# Reading a nanobody interface with a DUF4224 protein, swap by swap

The starting design was a 113-residue nanobody set against a largely helical patch of a DUF4224 domain-containing protein from Burkholderiales. All complexes here were modelled, and all binding outcomes were predicted from them, not measured.

Target sequence: MNDYLSMHELAELIGCKANQRALMMKWLTAHRWRYVVDAHGQPKVARAYRDKKLGIANEIENKKHDETPNLKAFAHA

Starting nanobody: QVQLQESGGGLVQAGGSLRLSCAASGNTSLLNYMGWYRQAPGKEREFVAAIFSGGSTEYADSVKGRFTISRDNAKNTVYLQMNSLKPEDTAVYYCASNNLDYWGQGTQVTVSS

Co-folded model of the target and the binder:
């Protein structure tokens, strides 16, 4: 499982081509997504962060107790 | 801006099928992510399925193998084919788009035993 979205996956999230990194960074910044830029100038978005921001991630309560902290943020986003 | 309108909900017996539709209008060039979420009474809204601009999909574990999301780009419409429905699938189903900035009003799905 890759820790960061591939450029293809990031392009699909944003709705652009995989080689349009300037447009990607403009979109990510405008929509307040967290990302870093690597040494080659490519934006990097963590997969776990994307999953949490879109509500795709499973709740941690599956393991033990129901401190279900971020469903509230999901409902507002 | 984008407006989303769900349709296709209703009452169905367990084991049955429904197809939900989410029609988008307005500035549809913003449709890079389309997702289905659901909320049962007394529960928090949860993720069901999503389709990304290139056709990649994601599903909640509870619906994998039973639900299929698809998109018709010519109609700016996303579908959720729901097969082998269970009473626990009963909920209001919402579609959402583009960083969850746009939401429909929801369509009720009720699965009776």

Numbering runs sequentially along each chain, without an antibody scheme, and every swap is in the binder.

The binder's CDR2 loop gathered around target Glu12, hydrogen bonding to it through Ser53, Gly54, Gly55 and Ser56. Binder Tyr33, Phe52 and Leu100 converged on target Leu54, whose backbone bonded to framework Tyr37. Binder Asn32 engaged target Leu13 and Ile14, binder Asn99 met target Trp33, and binder Glu58 formed a salt bridge with target Arg50.

## 1. F52Y and N99G

Together, F52Y and N99G were predicted to diminish binding. The first added a hydroxyl to a ring lying against target Glu12, Leu13 and Leu54; the second removed the CDR3 side chain bonded to target Trp33. Either could have mattered, and the mutant could not be placed reliably.

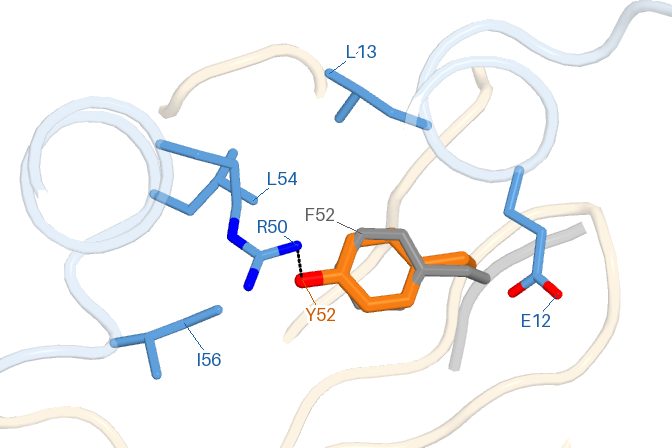
F52Y near target Glu12, Leu13 and Leu54, with the old side chain gray, the new one orange and target residues blue. In every panel, a dashed line is a polar contact in that particular model; the discussion ignores those that don't recur across predictions.

## 2. N99Y

With N99Y, the modelled interaction got weaker. Binder Asn99 had both touched and hydrogen bonded to target Trp33. A bulky ring may have been hard to accommodate in this design, but the mutant's position was too uncertain to tell.

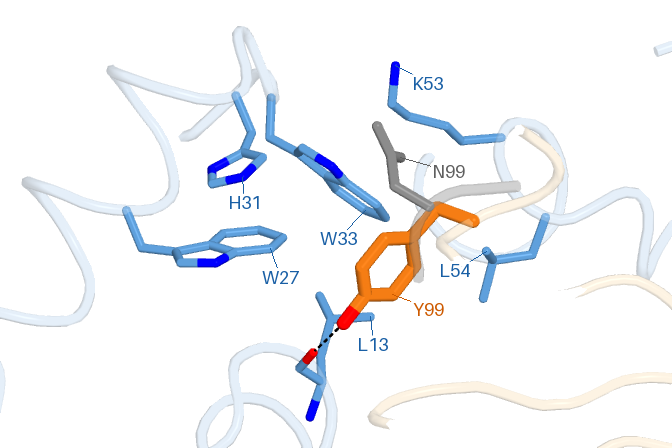
N99Y beside target Leu13, Trp27, Trp33 and Leu54.

## 3. F52M and S53G

The pair F52M and S53G was predicted to be deleterious. A flexible chain replaced the flat ring against target Leu13 and Leu54, and glycine replaced a serine bonded to the target's Glu12 backbone. Both might loosen CDR2, though no dependable complex emerged to show it.

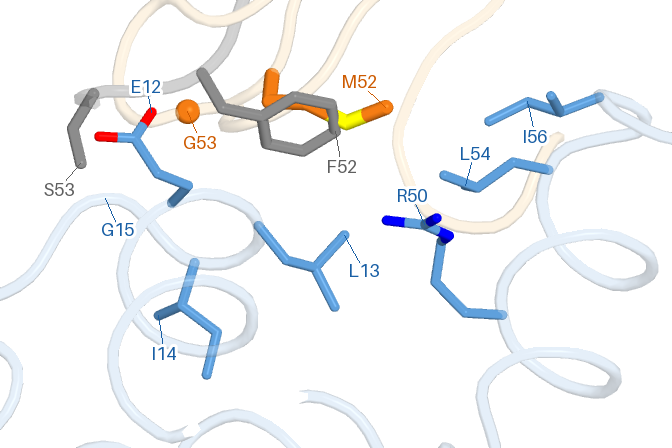
F52M and S53G near target Glu12, Leu13 and Leu54.

## 4. L100N

L100N weakened the modelled interaction. In CDR3, Leu100 had rested against target Leu54, a hydrophobic pairing that a polar amide would probably reproduce poorly. Where the asparagine sat remained unresolved.

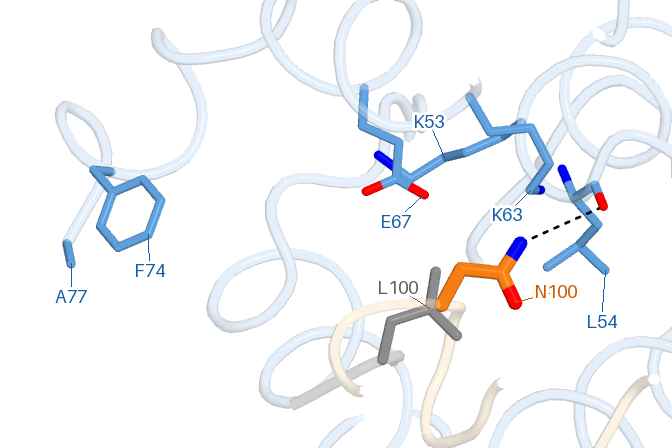
L100N with target Lys53, Leu54 and Phe74.

## 5. N32Q and G55S

Predicted binding fell with N32Q and G55S. Binder Asn32 had bonded to the backbone of target Leu13 and Ile14, and the binder's Gly55 backbone to target Glu12. A longer amide or a less flexible turn could misalign such bonds, but the new geometry was uncertain.

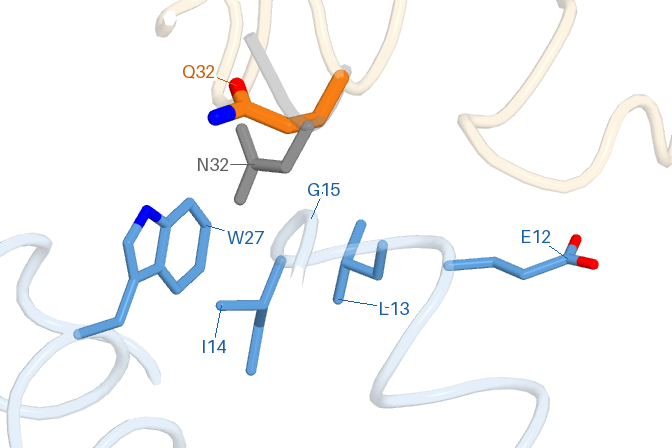
N32Q beside target Leu13, Ile14 and Gly15.

## 6. Y33T

Y33T was predicted to be strongly deleterious, and the mutant had no trustworthy placement. The CDR1 tyrosine had leaned on target Leu54, which short, branched threonine probably could not cover.

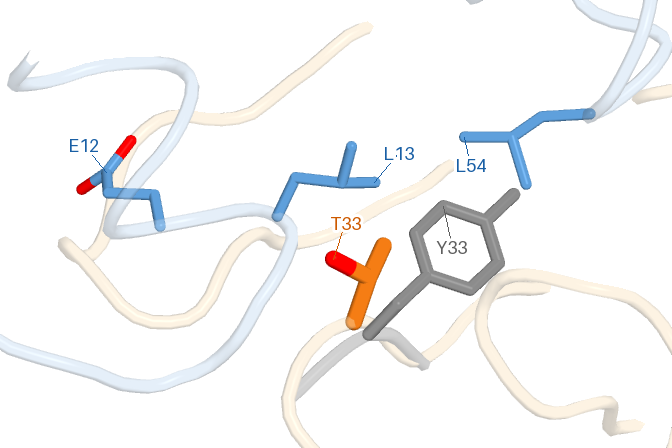
Y33T laid onto the earlier design's pose, with target Glu12, Leu13 and Leu54.

## 7. G54W and N99V

Combining G54W with N99V made the modelled interaction much weaker. Tryptophan brought great bulk to the turn at target Glu12, while valine's side chain could not hydrogen bond to target Trp33. Their effects could not be separated, and the binding arrangement was unclear.

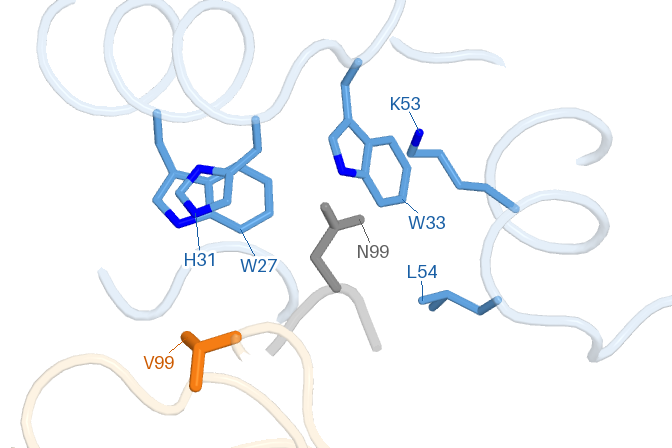
N99V laid onto the earlier design's pose, near target Trp27, Trp33 and Leu54.

## 8. G54F

G54F was predicted to boost binding, and this mutant replaced the starting design as the current lead. Binder Phe54 kept the backbone bond to target Glu12 and spread its ring over target Ala11, Glu12, Gly15 and Cys16. Binder Ser53 and Ser56 also gained contacts with that glutamate, although binder Asn32 stopped packing against target Leu13. The ring plausibly covered surface that glycine had left bare.

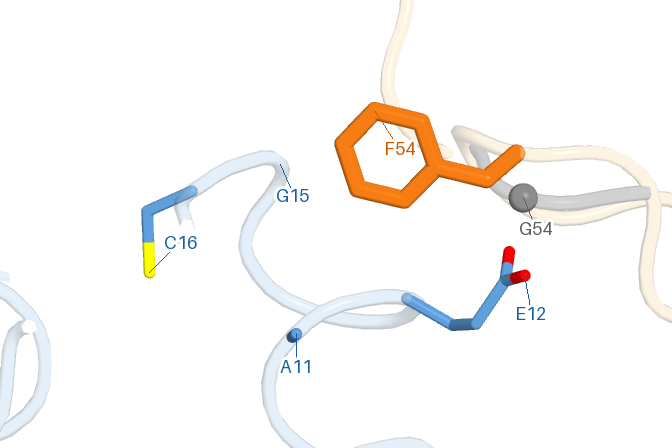
G54F with target Ala11, Glu12, Gly15 and Cys16.

## 9. E58K

E58K was predicted to be neutral and left the current lead unchanged. The salt bridge to target Arg50 gave way to neighbouring positive charges, but lysine reached target Ile56. Its hydrocarbon stem may have offset the electrostatic cost. Elsewhere, binder Asn99 met target His31, while binder Phe54 lost target Gly15 and Cys16.

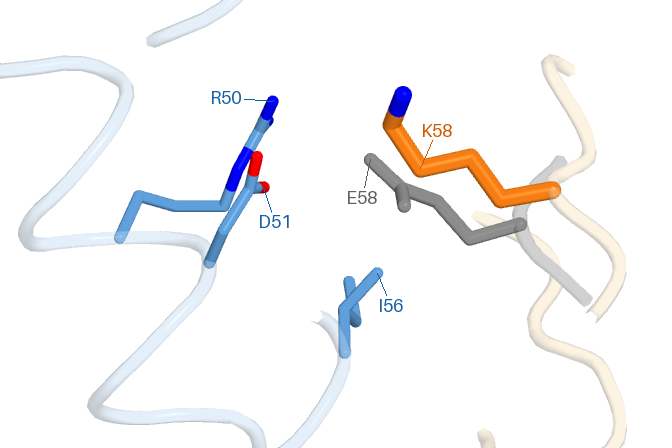
E58K near target Arg50, Asp51 and Ile56.

## 10. E58K and N99Y

With E58K and N99Y together, the modelled interaction got stronger, and both joined G54F in the current lead. Binder Lys58 sat as in mutant 9. Binder Tyr99 traded asparagine's bond to target Trp33 for one to the target's Leu13 backbone, and nestled among target Leu13, Trp27, Trp33 and Leu54.

Since E58K alone had been neutral, the gain pointed to tyrosine, whose ring and hydroxyl suit a hydrophobic site with an available backbone partner. Yet N99Y had diminished predicted binding in mutant 2, so its benefit apparently depended on binder Phe54, Lys58 or both.

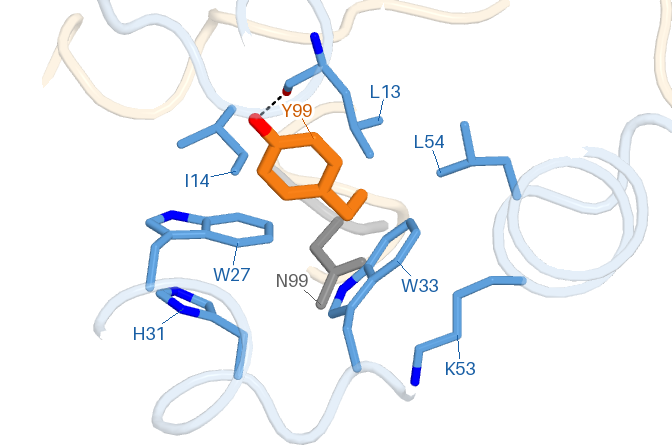
N99Y among target Leu13, Trp27, Trp33 and Leu54.

## 11. Y99F and L100V

Y99F with L100V was predicted to diminish binding sharply. One removed the hydroxyl bonded to the target's Leu13 backbone; the other shortened a side chain touching target Leu54. Either loss could have contributed, and the mutant lacked a well-defined placement.

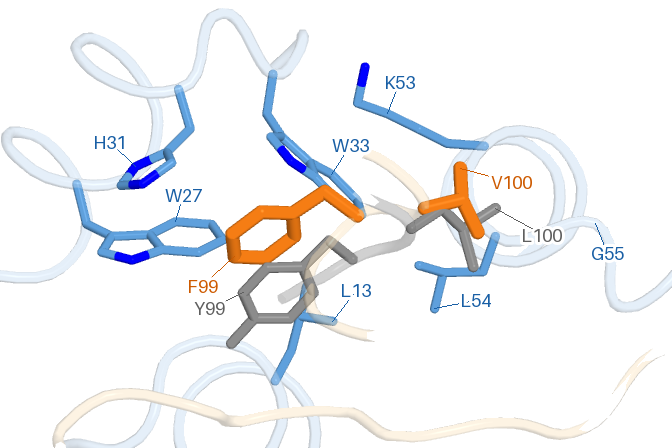
Y99F and L100V near target Leu13, Trp33 and Leu54.

## 12. Y33F and S53L

Y33F and S53L left predicted binding about the same, and the mutant was set aside. Binder Phe33 still met target Leu54 without the hydroxyl. Binder Leu53 exchanged serine's bond to the target's Glu12 backbone for contact with target Gly15, while binder Phe52 lost target Leu13. Gains and losses may have cancelled.

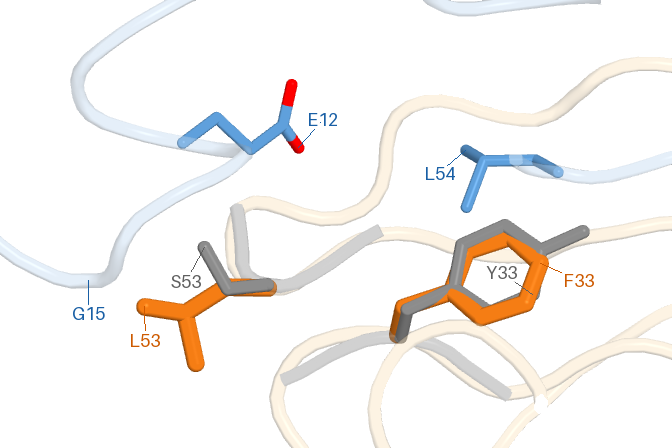
S53L and Y33F with target Glu12, Gly15 and Leu54, the old binder laid onto the new pose.

## 13. Y33F and N98G

Pairing Y33F with N98G was predicted to be beneficial, and both entered the current lead. The contacts did not explain why: binder position 33 touched target Leu54 as before, and CDR3 position 98 had no consistent target partner in either form. Neither swap was tested alone.

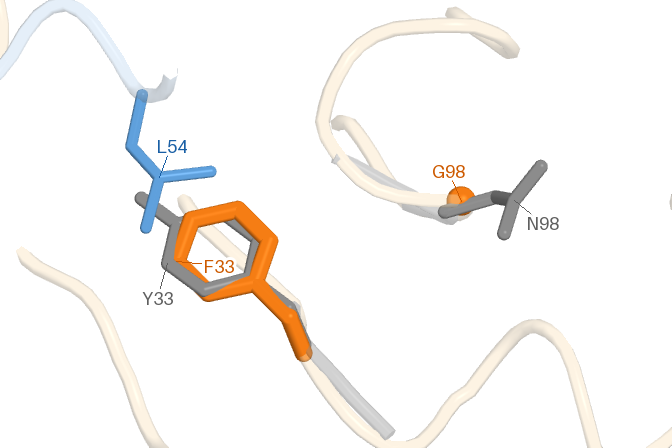
Y33F and N98G with target Leu54, the old binder laid onto the new pose.

## 14. F54H

The modelled interaction got weaker with F54H. Histidine stayed against target Glu12 and bonded to the target's Cys16 backbone, but gave up target His8 and Ala11. Backbone bonds from binder positions 54, 55 and 56 to target Glu12 also vanished. New contacts from binder Asn32 and Ser53 apparently did not compensate.

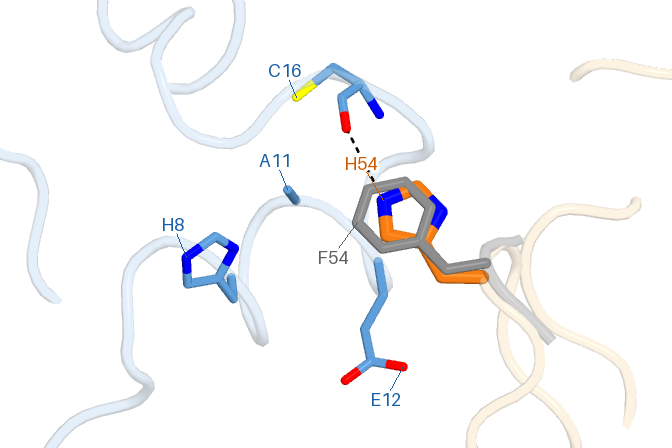
F54H beside target His8, Ala11, Glu12 and Cys16.

## 15. F52L and K58R

F52L plus K58R was predicted to be deleterious. Binder Leu52 retained target Glu12 and Leu13 but no longer reached Leu54. Binder Arg58 exchanged contact with target Ile56 for a salt bridge to target Asp51, remaining near the target's positive Arg50. Lost hydrophobic contact was a plausible cause, though the whole binder also shifted.

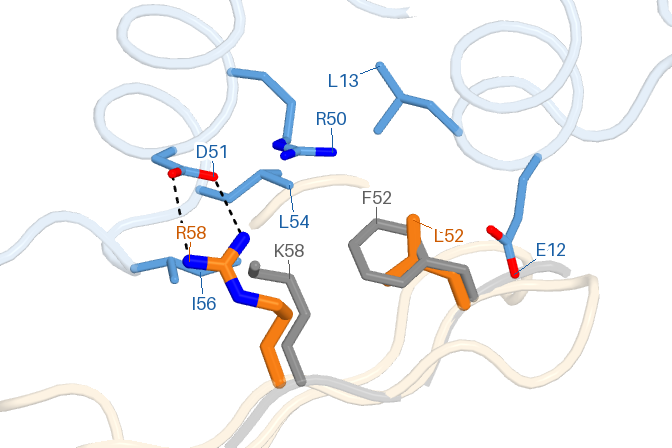
F52L and K58R near target Leu13, Arg50, Asp51, Leu54 and Ile56.

## 16. S53A and F54L

Together, S53A and F54L were predicted to be neutral and were not kept. Binder Ala53 bonded to target Glu12 through its backbone, needing no hydroxyl. Binder Leu54 lost target His8 but preserved contact with target Ala11 and Glu12, including the backbone bond. An aliphatic side chain thus seemed adequate here, at least beside alanine.

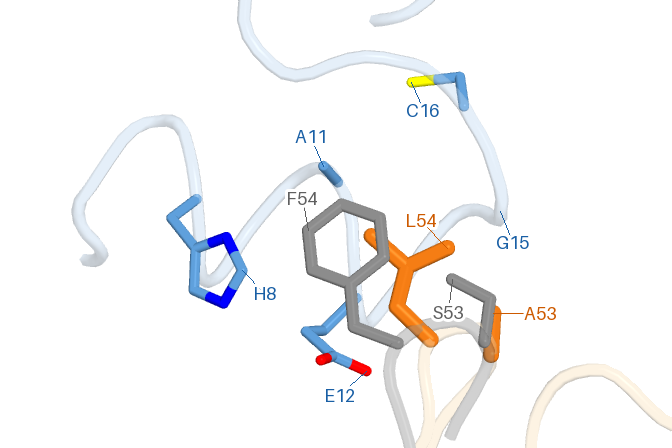
F54L and S53A with target His8, Ala11 and Glu12.

## The resulting design

Mutant 13 was the best overall, carrying Y33F, G54F, E58K, N98G and N99Y. Its predicted binding was far stronger than the starting design's, with moderate confidence in the modelled interface.

Final nanobody: QVQLQESGGGLVQAGGSLRLSCAASGNTSLLNFMGWYRQAPGKEREFVAAIFSFGSTKYADSVKGRFTISRDNAKNTVYLQMNSLKPEDTAVYYCASGYLDYWGQGTQVTVSS

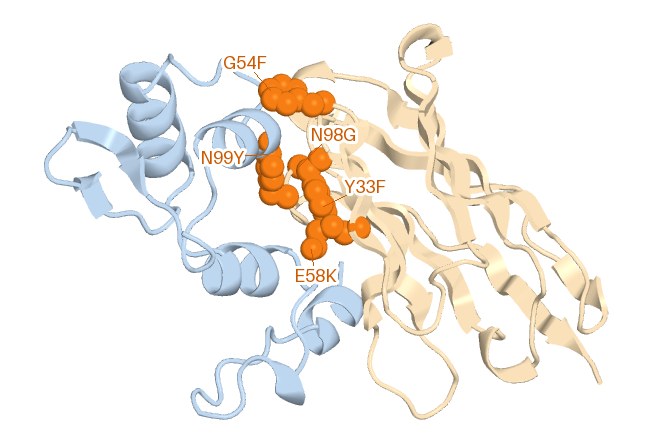
The whole final complex, with the target pale blue, the binder pale orange and side chains differing from the start as orange spheres.

## What this target wants from a binder

The predictions favored hydrophobic cover around target Leu54: an aromatic ring at binder position 33, phenylalanine at 52 and leucine at 100. Around target Glu12, they favored a hydrogen-bonding CDR2 turn with a nonpolar side chain at binder position 54, either phenylalanine or, alongside Ala53, leucine. With binder Phe54 and Lys58 present, they preferred tyrosine at 99, spanning target Trp27, Trp33 and the Leu13 backbone. The salt bridge to target Arg50 appeared dispensable.

The models argued against small polar replacements at binder positions 33 and 100, and against histidine at 54. Replacing binder Phe52, Asn32 or Gly55, or removing the Tyr99 hydroxyl, also looked risky, although those swaps were only seen paired with others.